Interviewer: The target is ferredoxin from Bacillaceae: MMPYFTWVDKETCIACGLCGAIAENVFDYDDEGLAYGKLDCNKGTSPIPTEDEEEFMEAYESCPTESIKKQSSPYR

The binder starts as: DVIARFRRTLDRYKGKKKVAVQLKKALNLIQSGDADAFDDFMADIDIDDLDIGDIDVDEVVDELEDALENTTDKKIRRAILKFMSLIIRYILKQ

Here is the predicted structure of the unmutated complex.
Amino acid sequence: MMPYFTWVDKETCIACGLCGAIAENVFDYDDEGLAYGKLDCNKGTSPIPTEDEEEFMEAYESCPTESIKKQSSPYR
Amino acid sequence: DVIARFRRTLDRYKGKKKVAVQLKKALNLIQSGDADAFDDFMADIDIDDLDIGDIDVDEVVDELEDALENTTDKKIRRAILKFMSLIIRYILKQ
Repeated sequence: MMPYFTWVDKETCIACGLCGAIAENVFDYDDEGLAYGKLDCNKGTSPIPTEDEEEFMEAYESCPTESIKKQSSPYR
Repeated sequence: DVIARFRRTLDRYKGKKKVAVQLKKALNLIQSGDADAFDDFMADIDIDDLDIGDIDVDEVVDELEDALENTTDKKIRRAILKFMSLIIRYILKQ
């Protein structure tokens, strides 16, 4: 199966810090504290490595504003 | 520094300092170290059916900070982070 691709909608992210705490290899924070997918500068074009999928899914499910987006194909 | 970011997030929602009594039960399960009981309790939670409580969010946050500092178990840490998400979802719904 194809891996997941992700990006964070910075317009809805509230900078709560949960996603980077759960999935530190997938997410980081910008200067304003907003999360972004760090594999590809938030573009959603790099597949999440298999070893990071479990933590990624936990972060995705735990985002309180559903700002983490996910699909099985690259964005754009 | 997930607790610092969590506190800043909660501070933004002025006047929303109460949590449901069910959330206090979840905190007690985290403090007992029973991750299986916590997962079972969380699976049954319906955020639309939560009872409005008189529990101070600041007290819950202090207890969560202590729990995170005292655990090296990734399973328990993950449970704490999921509980923090539920608190935010509840506060946003109010």

Designer: Every structure and every change in binding here is a computed prediction, with no laboratory measurement behind it.

Interviewer: In the first round, is S85Y+L92Y likely to strengthen binding?

Designer: No, it probably weakens it greatly. Binder S85 rests against target S62 and hydrogen-bonds to its backbone, while binder L92 grazes target I14, P64 and T65. The variant has no reliable pose; tyrosine may be too bulky at either site.

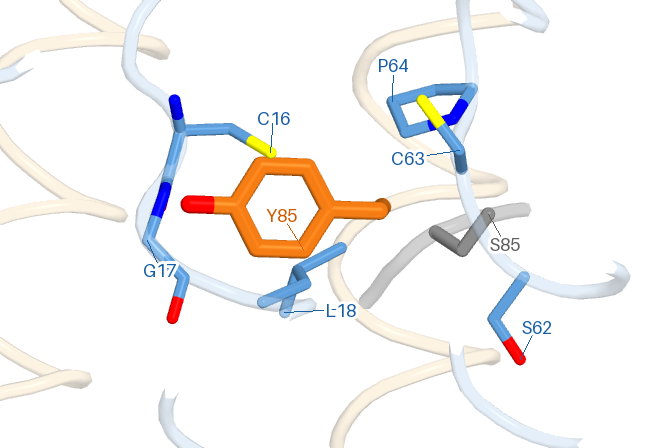
S85Y overlaid on the earlier pose near target S62 and P64, with the old side chain gray, the new orange and target residues blue. In every panel, a dashed line is a polar contact in that particular model; some don't hold up in repeat predictions, and the text doesn't count them.

Interviewer: Up, down or flat for R12L+K82S?

Designer: Predicted binding goes down. Binder R12 loses its hydrogen bond to the target's I14 backbone, which leucine's side chain cannot make, and serine gives up K82's faint contact with target E58 and S62. Binder R5 gains a bond to the target's G33 backbone, apparently too little to compensate.

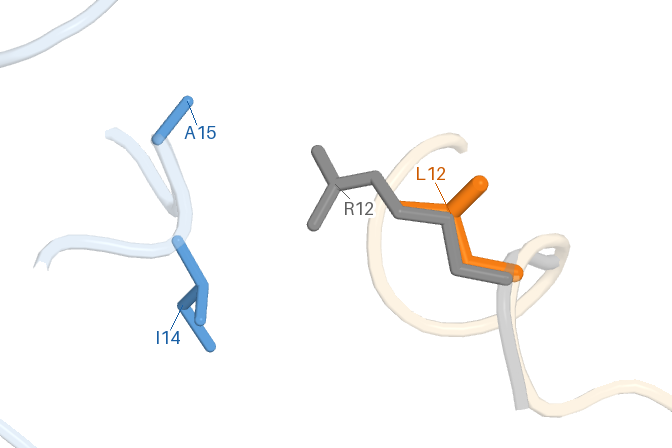
R12L beside target I14 and A15.

Interviewer: Is F6Q worse than the parent sequence?

Designer: Yes, far worse in the prediction. Binder F6 only brushes target C16, yet glutamine leaves the pose uncertain. A hydrophobic side chain here may support the binder's first helix.

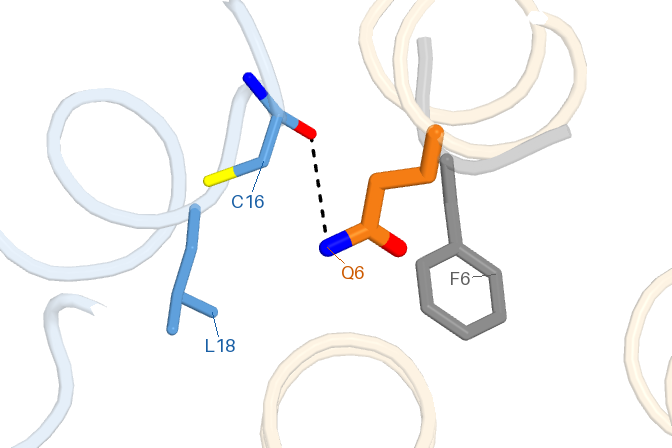
F6Q beside target C16 and L18.

Interviewer: Would you expect R5L to destabilise the complex?

Designer: Yes, that is likely. Binder R5 lies against target G17 and Y29. Leucine keeps G17 but seems too short for Y29, and binder T9 also loses target C16.

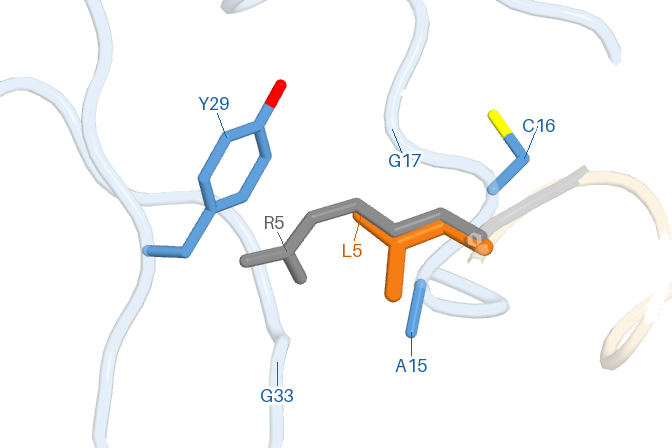
R5L with target G17, Y29 and G33.

Interviewer: What is your verdict on R12Y+R77K?

Designer: Unfavourable; predicted binding falls. The binder's arginines hydrogen-bond to the target backbone, R12 at I14 and R77 at A21, and neither replacement holds a contact. Binder R5 and L81 gain contacts and T9 loses C16, so the cause is hard to isolate.

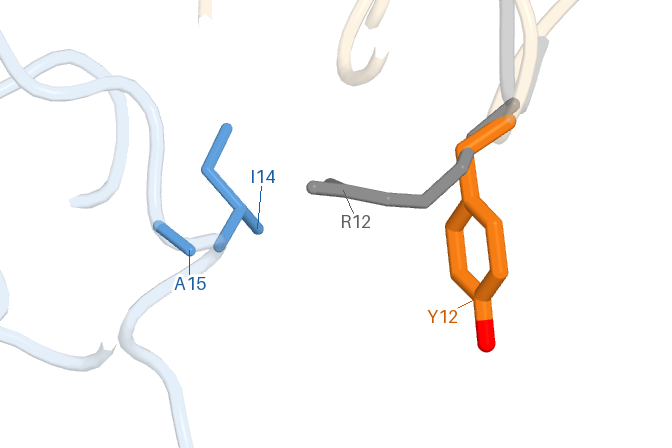
R12Y near target I14 and A15.

Interviewer: Does L92P bind more tightly than the parent sequence?

Designer: No, much less tightly, by prediction. The leucine's light contact with target I14, P64 and T65 gives way to an uncertain pose. Proline may distort the end of the binder's fifth helix, or leucine itself may be needed.

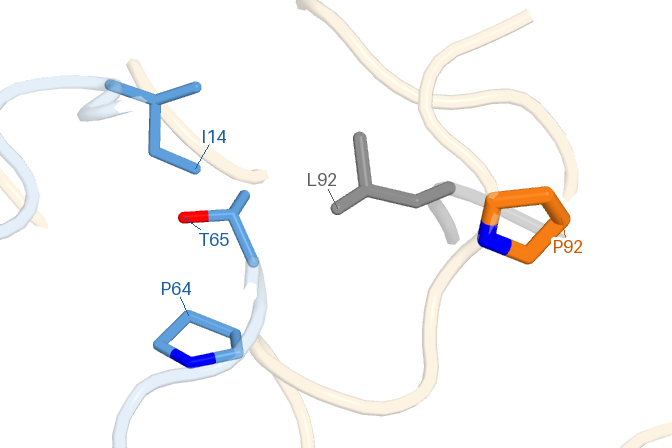
L92P overlaid on the earlier pose, with target I14, P64 and T65.

Interviewer: Is R89H+L92W likely to strengthen binding?

Designer: No, it probably weakens it severely. Binder R89 hydrogen-bonds to the target backbone at E61 and C63 and leans on P64. Histidine has less reach and tryptophan is much bulkier than L92; either could explain why no dependable pose emerges.

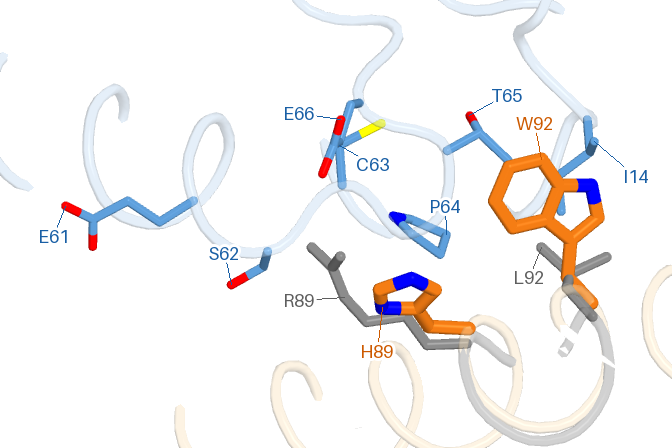
R89H+L92W with target I14 and E61 through E66.

Interviewer: Which way does R12S+K82W move binding?

Designer: Down, in the prediction. Tryptophan turns binder K82's faint contact into real packing against target E61 and S62, but serine loses R12's bond to the target's I14 backbone. Added contact does not guarantee a gain.

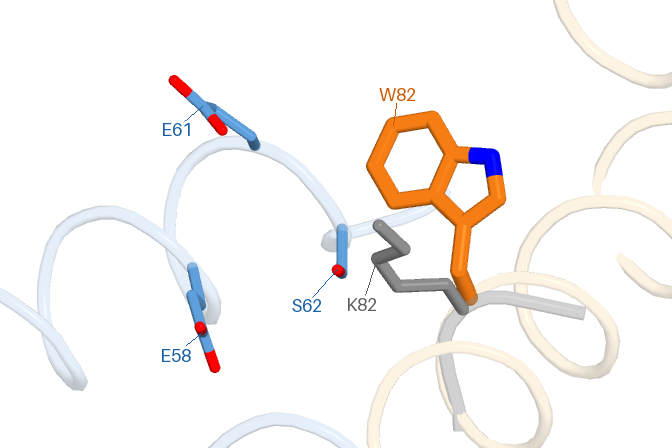
K82W beside target E58, E61 and S62.

Interviewer: Is T9S+Y90F worse than the parent sequence?

Designer: No, it is predicted to be better, and becomes the parent sequence. Binder S9 keeps target C16 but releases I14. Binder F6 gains a backbone-to-backbone hydrogen bond with C16, while binder R12 and L81 settle against target I14 and L18. Dropping threonine's methyl may let the helix sit closer. Position 90 has no lasting target contact either way, but could still contribute.

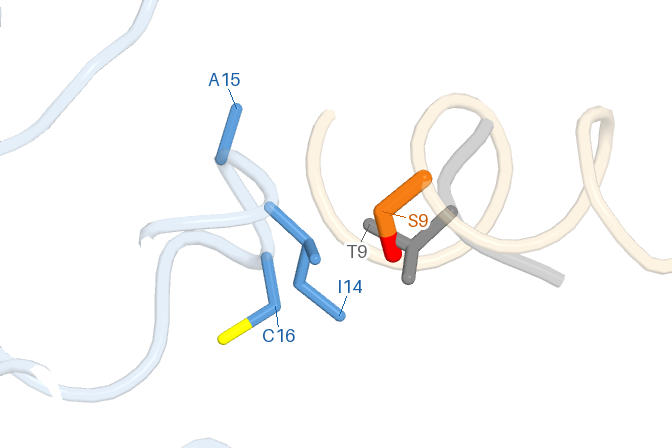
T9S beside target I14, A15 and C16.

Interviewer: Should V2Y+S85L destabilise the complex?

Designer: Yes, probably severely. Binder V2 fits against target L18 and A21, and S85 bonds to the target's S62 backbone. Both replacements are larger, leucine lacks the hydroxyl, and the pose becomes unreliable. Crowding at either site is plausible.

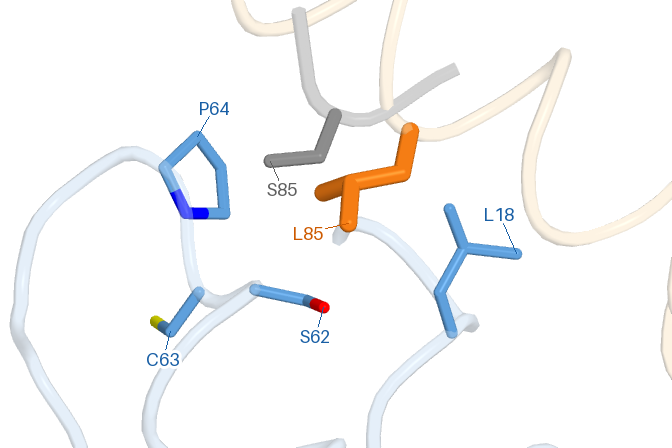
S85L with target L18, S62 and P64.

Interviewer: How do you judge V2L+F6R?

Designer: Very unfavourable for predicted binding. No trustworthy pose remains to show binder V2's packing or F6's backbone bond to target C16. Leucine may crowd target L18 and A21, but arginine, like the earlier glutamine, makes position 6 polar, which might be enough.

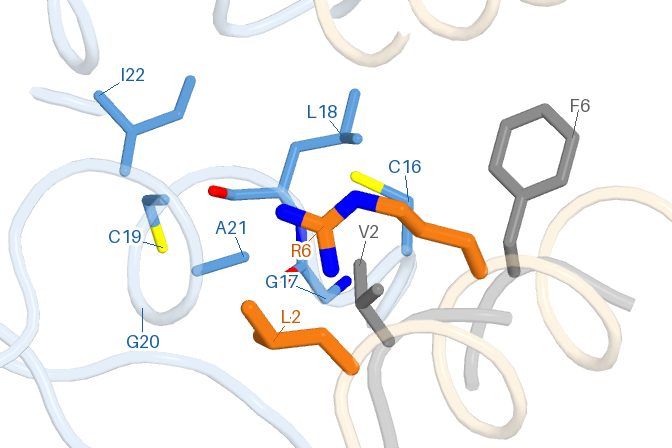
V2L+F6R overlaid on the earlier pose, with target C16 through I22.

Interviewer: Does R5F+S9Y give tighter binding?

Designer: No, the prediction is much weaker. Binder F5 lies on target I14, A15 and C16 instead of G17 and Y29, and Y9 loses C16. Binder F6's backbone bond and the V2 contact with target A21 also go, despite a new salt bridge from binder R78 to target E55. The rings seem to displace the first helix.

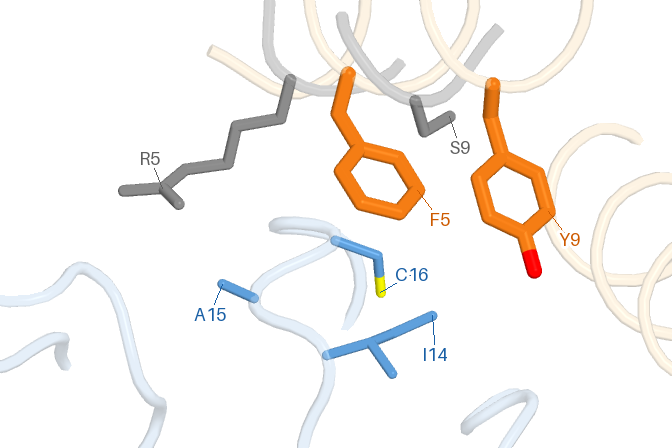
R5F+S9Y near target I14, A15 and C16, with the old binder overlaid on the new pose.

Interviewer: Is K74Y+R89Q likely to help binding?

Designer: No, it probably weakens it. Binder Q89 still meets target P64, but loses arginine's backbone bonds to E61 and C63 and the salt bridge it makes with E66 in this parent. Binder position 74 has no stable contact either way, so the lost reach and charge are the likelier cause.

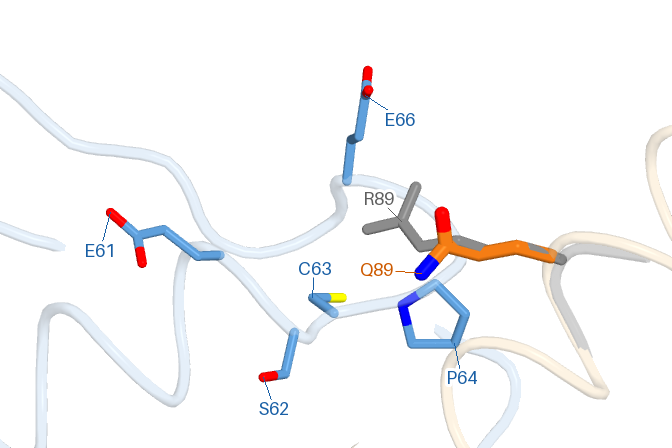
R89Q with target E61, C63, P64 and E66.

Interviewer: Up, down or flat with R12Y+R77E?

Designer: Predicted binding goes sharply down. The binder loses R12's packing against target I14 and R77's bond to the A21 backbone. Glutamate also adds negative charge facing an acidic target, which may contribute.

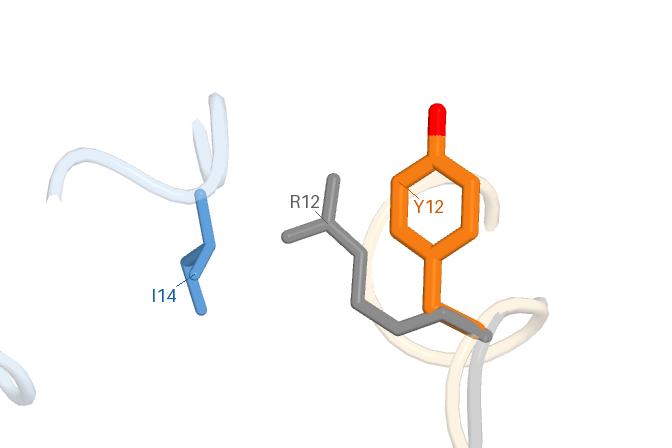
R12Y beside target I14.

Interviewer: Does L92N fare worse than the parent sequence?

Designer: Yes, far worse by prediction. Asparagine skims target P64 and T65 just as the binder's leucine does, so the contacts do not explain it. Leucine may help hold the binder's own structure.

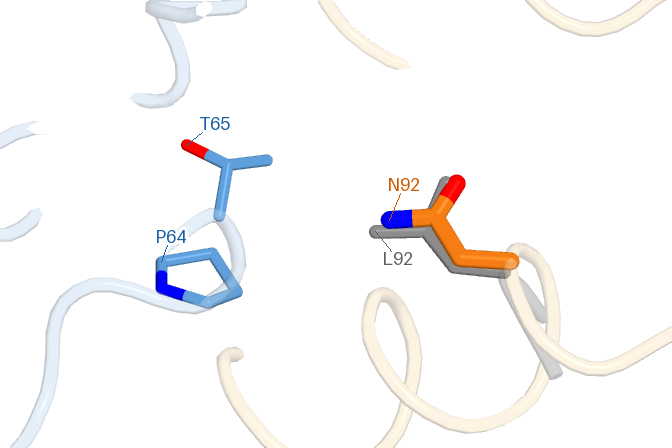
L92N beside target P64 and T65.

Interviewer: Would you expect Y13L to destabilise the complex?

Designer: No, it is likely stabilised, and this becomes the parent sequence. Binder Y13, in a loop, grazes target I14; leucine makes no lasting contact, and binder R12 stops packing against I14 too. These losses leave the gain unexplained.

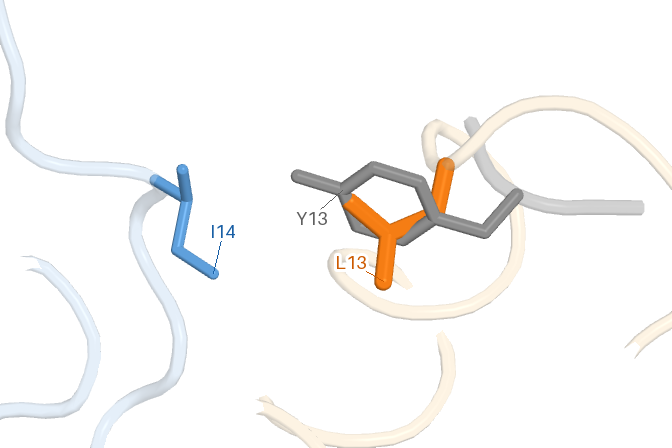
Y13L near target I14.

Interviewer: Your verdict on F6L+R77S?

Designer: Neutral; predicted binding is about flat, so the parent sequence stays. The binder loses position 6's backbone bond to target C16, R77's bond to A21 and I88's contact with I14, while S9 gains a bond to the I14 backbone. Leucine still brushes C16 and, unlike glutamine or arginine, keeps position 6 hydrophobic. R77's bond looks dispensable here.

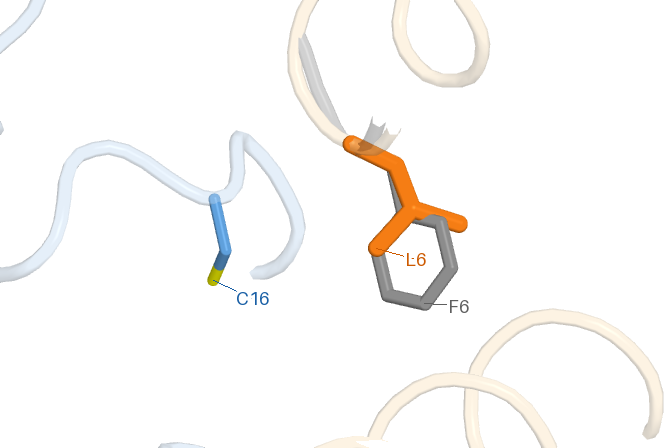
F6L beside target C16.

Interviewer: Does K24Q+A26G bind more tightly than the parent sequence?

Designer: Yes, it is predicted to, and both changes are kept. These positions in the binder's second helix have no persistent target contact before or after, so any effect is presumably indirect, and I cannot credit either alone.

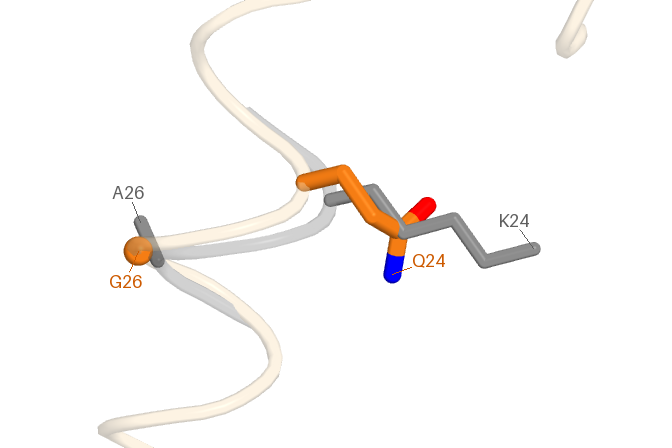
K24Q+A26G, with no target residue close enough to draw.

Interviewer: Which design is best overall?

Designer: The one carrying T9S+Y13L+K24Q+A26G+Y90F. It has a confidently modelled interface and is predicted to bind far better than the start: DVIARFRRSLDRLKGKKKVAVQLQKGLNLIQSGDADAFDDFMADIDIDDLDIGDIDVDEVVDELEDALENTTDKKIRRAILKFMSLIIRFILKQ

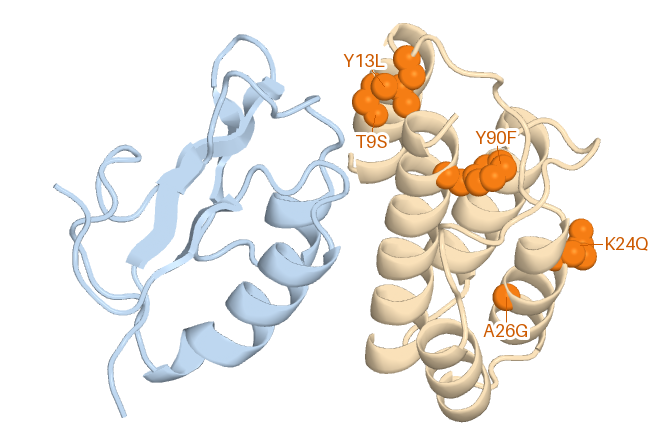
The final complex, with the target pale blue, the binder pale orange and changed side chains as orange spheres.

Interviewer: What does this target want from a binder?

Designer: The predictions favour two helices that combine close hydrophobic packing with hydrogen bonds to the target's backbone. On the binder's first helix, that means a compact V2 against target L18 and A21, a long R5 reaching Y29, and a hydrophobic residue at 6 and a small one at 9 beside C16. Binder R12 bonds to the I14 backbone, and every variant replacing it fares worse, though always alongside another change.

On the fifth helix, binder L81, M84 and I88 cover target L18, A21, I22, I14, C16 and P64, and R78 pairs with E55 and E58, though none of these binder positions is varied. The predictions favour a small S85 against target S62, arginine at 89 for the E61 and C63 backbone and the charge of E66, and leucine at 92 despite its light contact.

They argue against polar residues at binder position 6 and any of the tried replacements at 92. Less certainly, since the evidence comes from paired changes, they argue against bulk at 2, 9 and 85 and negative charge at 77.